Biochemist: The target is a DUF1036 domain-containing protein from Hyphomicrobiales.

Target sequence: MKQAITPATIGLGLFLASALPASADFRLCNNTASRTSISLAYTDGEIWVSEGWWNLKPGACETLVRGPLAAEFYYVYAMDERGGEWKGKAFMCTRDREFRILGREDCYVRGFDRTGFFEVDTGKEAKNWTVQLTDPAPQKPTP

Starting minibinder: RRPLFPDDEPIVIAFGDDPDEVAATARELLEFARELLGDGIRTAEDALREVSRDPDLRRRLFDRFDRDR

Predicted starting complex, target first:
């Protein structure tokens, strides 16, 4: 008694489904009606780094850090062309032109601005993170 | 009609002029919006749009998902 001749085709297609590593990027999207400028800060445990500026048109997205993410916490500051801000309580050094600044102490003495960033806790999870910058809802016109 | 965000992807929503931010999954945002606005809201992208338009929805979003309390 001979069994079926069938076994050959089983193994090949499966490698495609299981081979993709998880990406863990840190992304930001401008979900506002205005052009925005974004700065990012993070630390490697010894030295703080702040970087700017990513400039995003309305509706645009940008990957700020390609994965895997080395830090648990990432810090963001954004401003728009109308003077609006997305900010927080974590102070870092910035300047008006493109920058990459080491350290967060003595910003003014070093000729920088002292700017409050908001914190994003990625929770040590290996997955993509997206920050959505969103305007407040429009106010009704006052008669 | 493909969703822009996978159901379990975390989305951090940061509002201008307010330093507060809220994190939720795409599924949580959609459920939140449907509870308040009805089943016409079909995607997390639509939910984000509606929350952005309405100060009351913004306040309720913070009350629902605020992790600093």
């Amino acid at each position: 008694m001979k069994q079926a001749i069938t076994p050959a085709t089983i193994g090949l297609g499966l490698f495609l489904a299981s081979a993709l590593p998880a990406s863990a990027d840190f992304r930001l999207c401008n979900n506002t009606a205005s052009r925005t400028s974004i700065s990012l800060a993070y630390t490697d445990g010894e030295i703080w780094v702040s970087e700017g500026w990513w400039n995003l048109k309305p509706g645009a997205c940008e990957t700020l850090v390609r994965g895997p993410l080395a830090a648990e916490f990432y810090y963001v500051y954004a401003m728009d062309e109308r003077g609006g801000e997305w900010k927080g309580k974590a102070f870092m050094c910035t300047r008006d032109r493109e920058f990459r600044i080491l350290g967060r102490e003595d910003c003014y003495v070093r000729g920088f601005d002292r700017t409050g960033f908001f914190e994003v806790d990625t929770g040590k999870e290996a997955k993509n993170w997206t920050v959505q910058l969103t305007d407040p809802a429009p106010q009704k016109p006052t008669p | 009609r493909r969703p822009l965000f996978p159901d379990d992807e975390p989305i951090v929503i940061a509002f201008g002029d307010d330093p507060d931010e809220v994190a939720a999954t795409a599924r949580e945002l959609l459920e939140f919006a449907r509870e308040l606005l009805g089943d016409g809201i079909r995607t997390a992208e639509d939910a984000l749009r509606e929350v952005s338009r309405d100060p009351d929805l913004r306040r309720r979003l913070f009350d629902r998902f605020d992790r600093d309390r």

Structural biologist: Every structure and outcome here is predicted, and none is measured.

Biochemist: Is the binder substitution G16P beneficial, detrimental or neutral?

Structural biologist: Detrimental, by prediction, so the starting design remains our reference. Loop residue G16 makes a backbone hydrogen bond with target T134, whereas the candidate cannot be placed reliably. Proline restricts the backbone, which may be costly in this sequence.

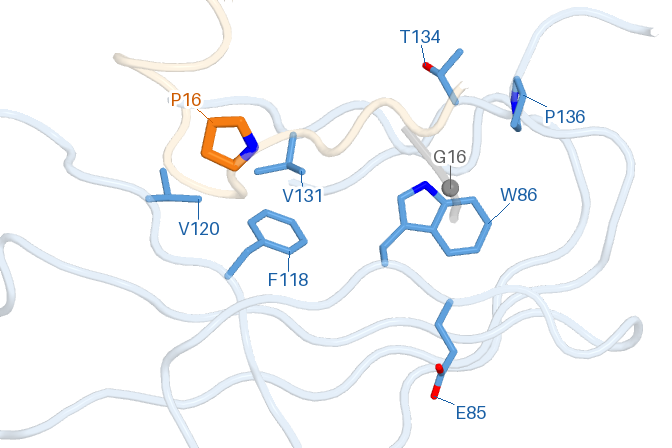
G16P overlaid on the earlier pose near target W86, T134 and P136, with the old residue gray, the new orange and the target blue. These views use one predicted model apiece and draw its polar contacts as dashes; only those that persist from model to model count as bonds in the text.

Biochemist: Is R58W worth pursuing for binding?

Structural biologist: No, it is predicted to bind worse. R58, in the third helix, only grazes target P136. With tryptophan the binding geometry is uncertain, which so light a contact doesn't explain.

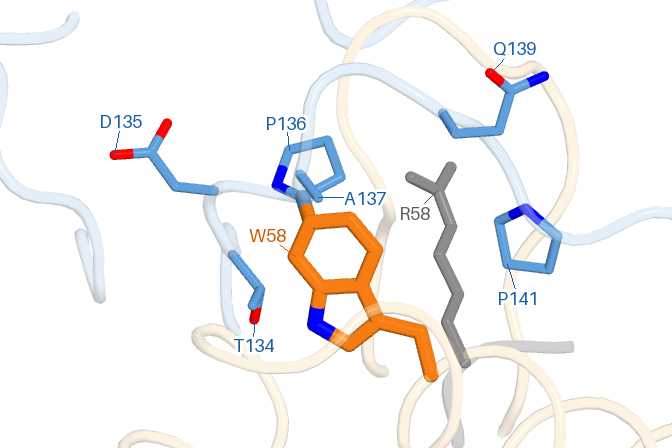
R58W with target D135, P136 and A137.

Biochemist: Do D17G, E21Q, A33G and T43S together improve affinity?

Structural biologist: No, predicted affinity drops. Binder D17 pairs backbones with target E85, and E21 rests against target F118; the other two make no lasting contact. No dependable complex emerges, and I can't single out a cause.

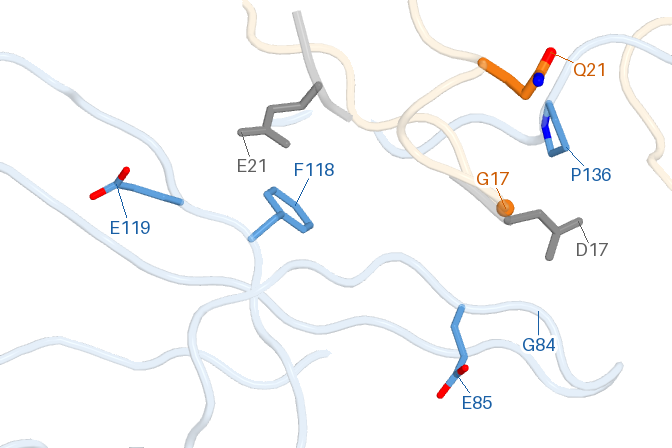
D17G and E21Q with target E85 and F118.

Biochemist: Does the binder attach better after F15Q, R53M and R58L?

Structural biologist: No, it is expected to attach less well, with its position unresolved. Losing the F15 ring against target T134 may contribute, but the arginines skimming target P138 and P136 change too.

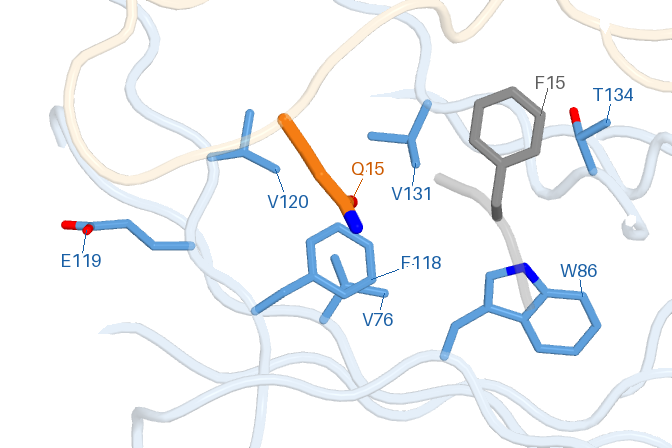
F15Q overlaid on the earlier pose, with target W86, F118 and T134.

Biochemist: How do I13F, D17E and L48F affect the favourability of binding?

Structural biologist: It goes down in the prediction. In the reference, I13 brushes target Q132 and T134, D17 bonds to target E85, and L48 lies against target Q132. All three grow, but without a trustworthy placement, crowding is only a guess.

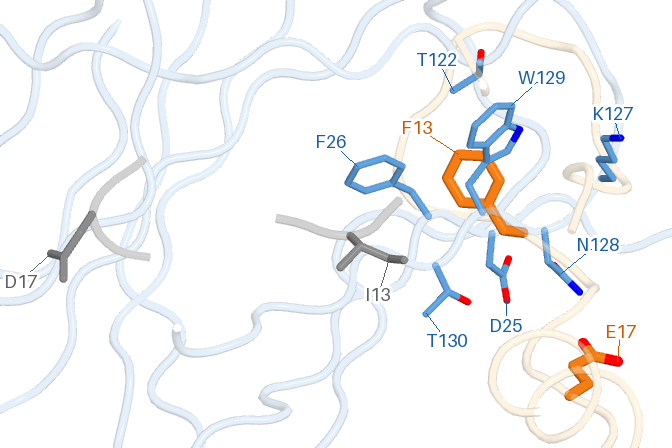
D17E and I13F overlaid on the earlier pose, with target K127, W129 and T130.

Biochemist: Is binding worse or better with A14E, P19D and S52L?

Structural biologist: Worse, as modelled, with no clear docking arrangement. Binder P19 and S52 hardly reach the target, while A14 touches target F118 and bonds through its backbone to W86, Q132 and T134. A charge may fit poorly there.

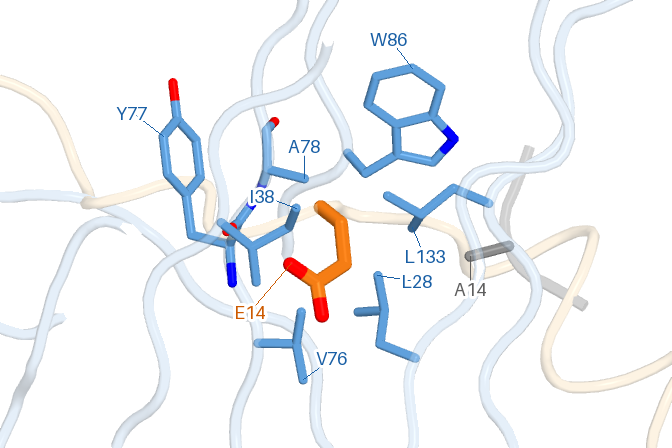
A14E overlaid on the earlier pose, with target W86 and L133.

Biochemist: Which label suits E9Y, I11S, I13S and A14Q?

Structural biologist: Predicted to be detrimental, with the new contacts uncertain. Binder E9 can no longer form its salt bridge with target R27, and replacing two strand-favouring isoleucines may loosen the binder's pairing strand.

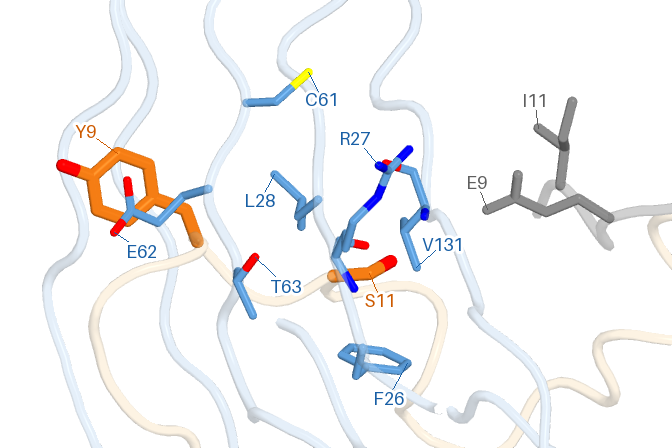
E9Y and I11S overlaid on the earlier pose, with target R27 and V131.

Biochemist: Is P19E worth pursuing?

Structural biologist: No, computed binding is worse. Binder P19 only brushes target K87, and the candidate has no reliable placement. Proline may be helping to shape the loop.

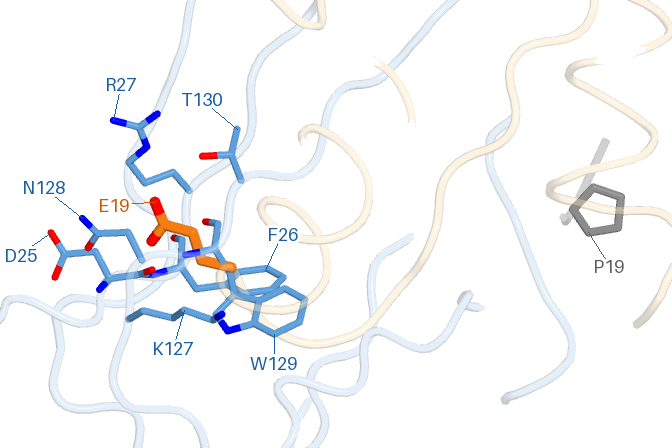
P19E overlaid on the earlier pose, with target R27, K127 and W129.

Biochemist: Does A14S improve affinity?

Structural biologist: No, predicted affinity drops and the complex becomes ill-defined. Alanine's methyl sits against target F118, so a polar group may be unwelcome, consistent with the glutamate and glutamine candidates.

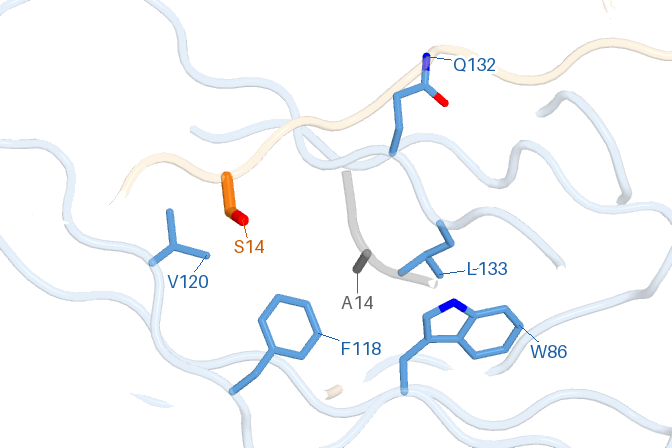
A14S overlaid on the earlier pose, with target W86, F118 and V120.

Biochemist: Does the binder attach better with E21F?

Structural biologist: No, about as before in the prediction, so the reference stands. The ring keeps the contact with target F118 and adds E119, while binder F5 reaches target Q132, without evident benefit.

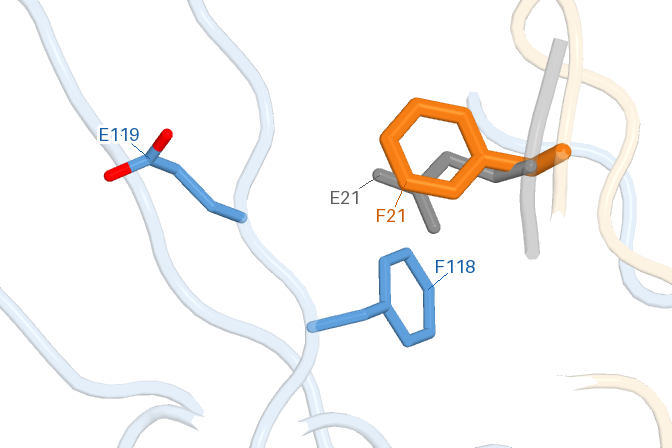
E21F with target F118 and E119.

Biochemist: What do P10M, G16P, E21L and E45Q do to the favourability of binding?

Structural biologist: It is predicted to go up, making this the reference. M10 still lies against target K127 and W129 and adds a backbone bond with N128, plausibly because methionine has the NH that proline lacks. P16 trades its bond to target T134 for contact with W86 and P136, L21 stays against target F118, and Q45 makes no lasting contact. G16P was unfavourable alone, so its companions seem to matter, though none is isolated.

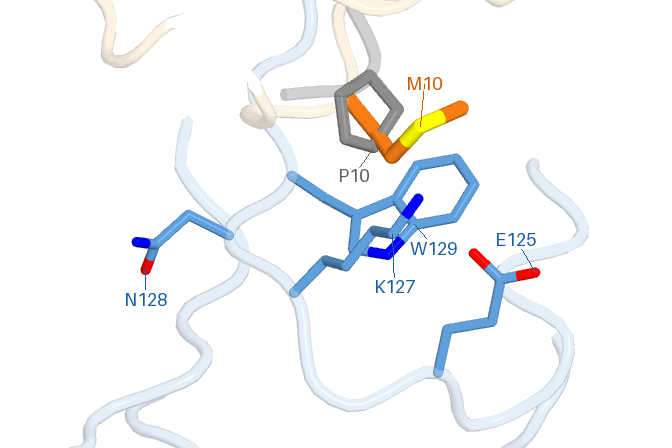
P10M with target K127, N128 and W129.

Biochemist: Is binding worse or better with F5Y?

Structural biologist: Better, as modelled, and this becomes the reference. The loop's ring still rests on target T130, and a new hydrogen bond to Q132, presumably through the hydroxyl, likely explains the gain.

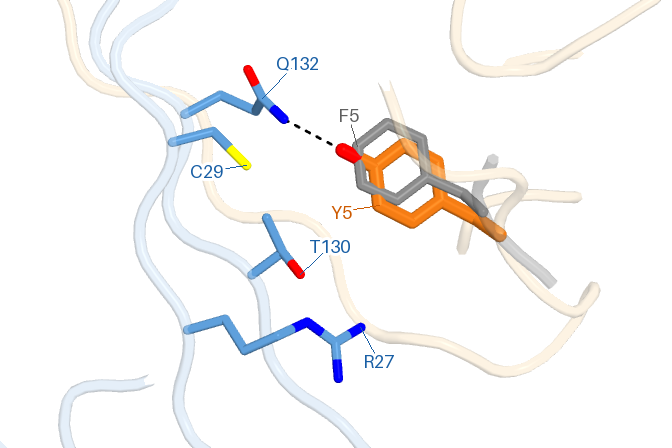
F5Y with target T130 and Q132.

Biochemist: Are P3E, E9K and D17Y beneficial, detrimental or neutral?

Structural biologist: Strongly detrimental, by prediction, with no credible placement. Binder P3 has no regular partner, and D17 bonds to target E85's backbone. Lysine replaces the acid paired with target R27, so repulsion is one possible cause.

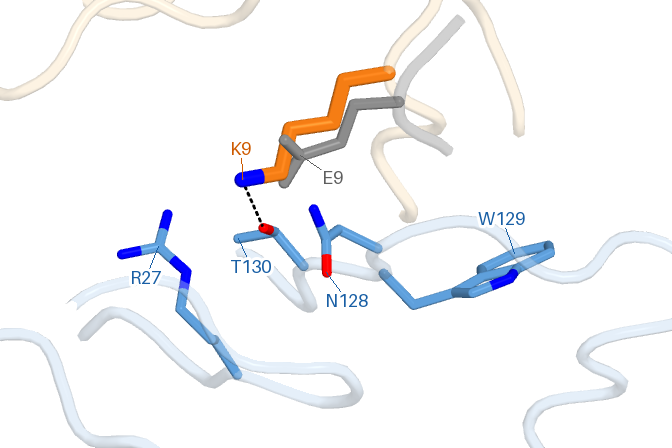
E9K with target R27, N128 and T130.

Biochemist: Is Y5L worth pursuing?

Structural biologist: No, it is expected to bind worse. Leucine keeps neither the packing against target T130 nor the bond to Q132, suggesting that this site needs a ring's reach.

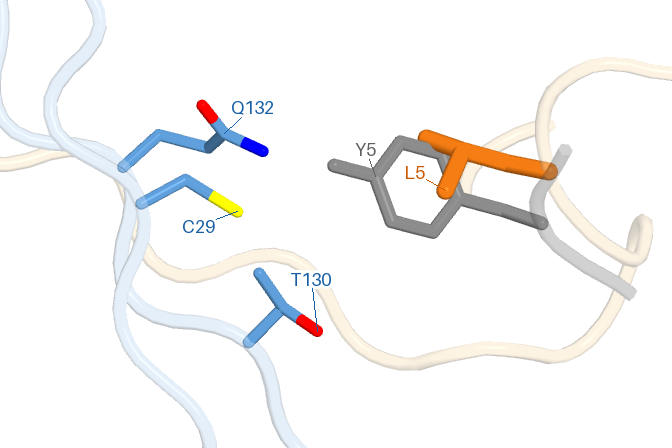
Y5L with target T130 and Q132.

Biochemist: Do M10E, D17G, L48I and S52A improve affinity?

Structural biologist: No, computed affinity drops. E10 gains a salt bridge with target K127 but approaches the negative E125. A52 touches target T134 but loses serine's hydrogen bond to N31. Either trade could hurt, while G17 and I48 keep their partners.

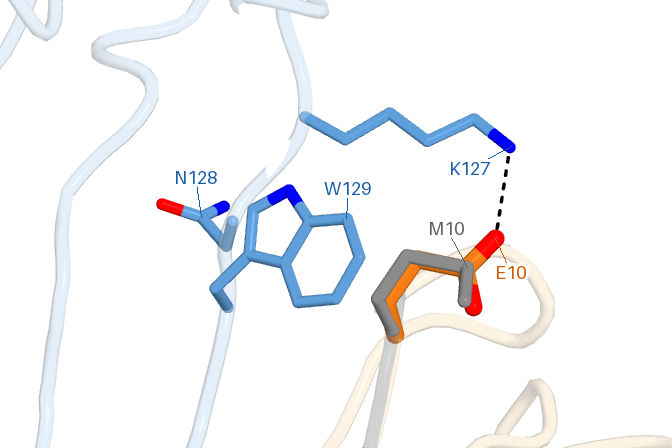
M10E with target K127, N128 and W129.

Biochemist: Does the binder attach better after E9R?

Structural biologist: No, far less well in the prediction. Arginine retains contacts with target N128 and T130 and adds a bond to W129's backbone, but the R27 salt bridge disappears. I suspect positive charge near that target arginine, which also fits E9K.

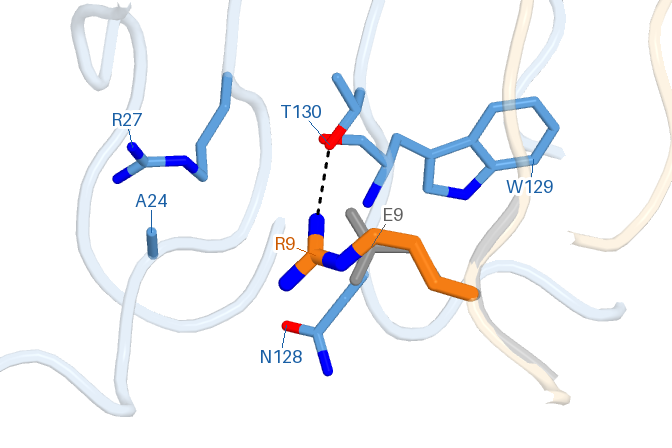
E9R with target R27, N128, W129 and T130.

Biochemist: How is the favourability of binding affected by E9N, M10F and L21W?

Structural biologist: It falls sharply, as computed. The reference residues meet target R27, W129 and F118 respectively, but the candidate's position is too uncertain for contacts to explain the loss.

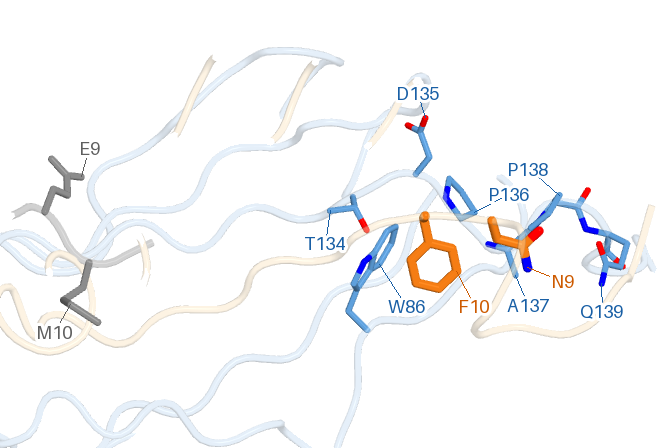
M10F and E9N overlaid on the earlier pose, with target W86, T134 and P136.

Biochemist: Is binding worse or better with E9T, M10W and S52R?

Structural biologist: Far better, by prediction, giving a new reference. R52, in the second helix, goes well beyond serine's bond to target N31: it forms a salt bridge with D135, bonds to the backbones of N31, D135 and A137, and lies along T32 and T134. W10 keeps its strand contacts and adds a hydrogen bond to target E125. T9 still touches target N128 but gives up R27 and T130, so that salt bridge is dispensable here.

Elsewhere, binder D8 pairs with target K127 and binder F15 reaches target D135 and P136, while binder V12, A14 and P16 each lose some packing. Arginine's reach and the indole's hydrogen bonding both look useful, but I can't apportion credit.

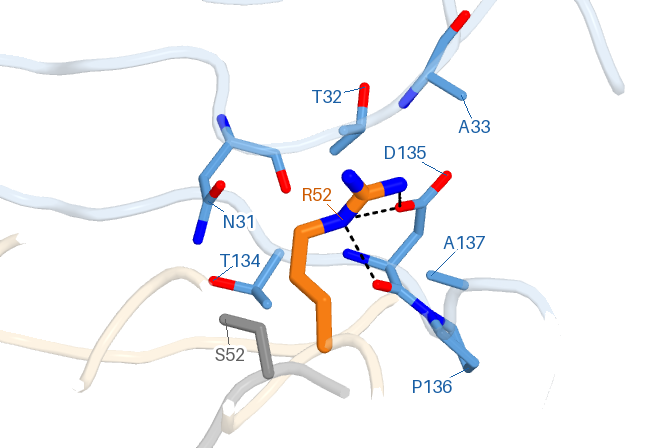
S52R with target N31, T32, D135 and A137.

Biochemist: Which label suits L48F?

Structural biologist: Strongly detrimental in the prediction. Binder L48, also in the second helix, rests on target Q132 and bonds through its backbone to N31. Phenylalanine spreads across target N31, Q132 and T134 but loses that bond. Binder A14 and P16 regain some packing, yet F15 leaves target D135 and P136, and P16 leaves target G84. The larger ring may shift the binder.

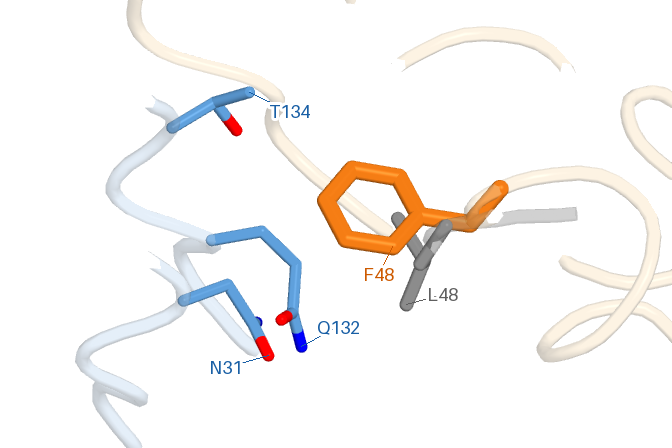
L48F with target N31, Q132 and T134.

Biochemist: Which design is best overall?

Structural biologist: The one carrying F5Y, E9T, P10W, G16P, E21L, E45Q and S52R. It is predicted to bind far better than the start, with a confidently modelled interface.

Its sequence: RRPLYPDDTWIVIAFPDDPDLVAATARELLEFARELLGDGIRTAQDALREVRRDPDLRRRLFDRFDRDR

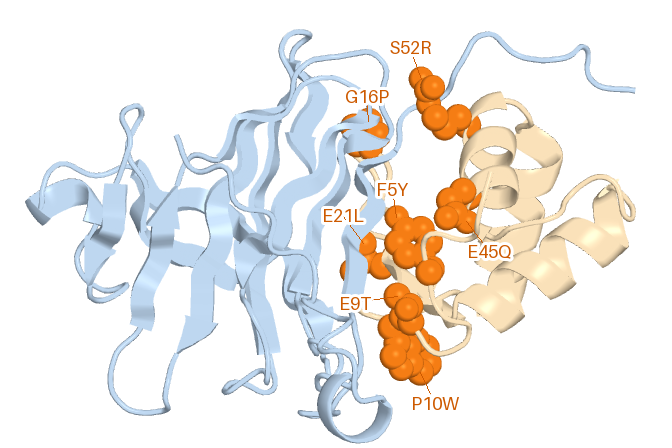
The final complex, with the target pale blue, the binder pale orange and the side chains that differ from the start as orange spheres.

Biochemist: What does this target want from a binder?

Structural biologist: The predictions favor a strand whose positions 10, 12 and 14 pair backbones with target N128, T130, Q132 and T134, with a small, nonpolar alanine at 14. Around it, they favor tyrosine at 5 for target T130 and Q132, and leucine at 48 against target Q132. Tryptophan at 10, beside target E125, K127 and W129, and arginine at 52, reaching target N31 and D135, are favored as a set with threonine at 9. Binder F15, P16 and L21 cover target T134, W86 and F118 respectively.

They disfavor positive charge at binder position 9, polar side chains at 14, an aromatic ring at 48 and losing the ring at 5. Even peripheral P19 and R58 seem best kept, and proline at 16 is supported only alongside other substitutions.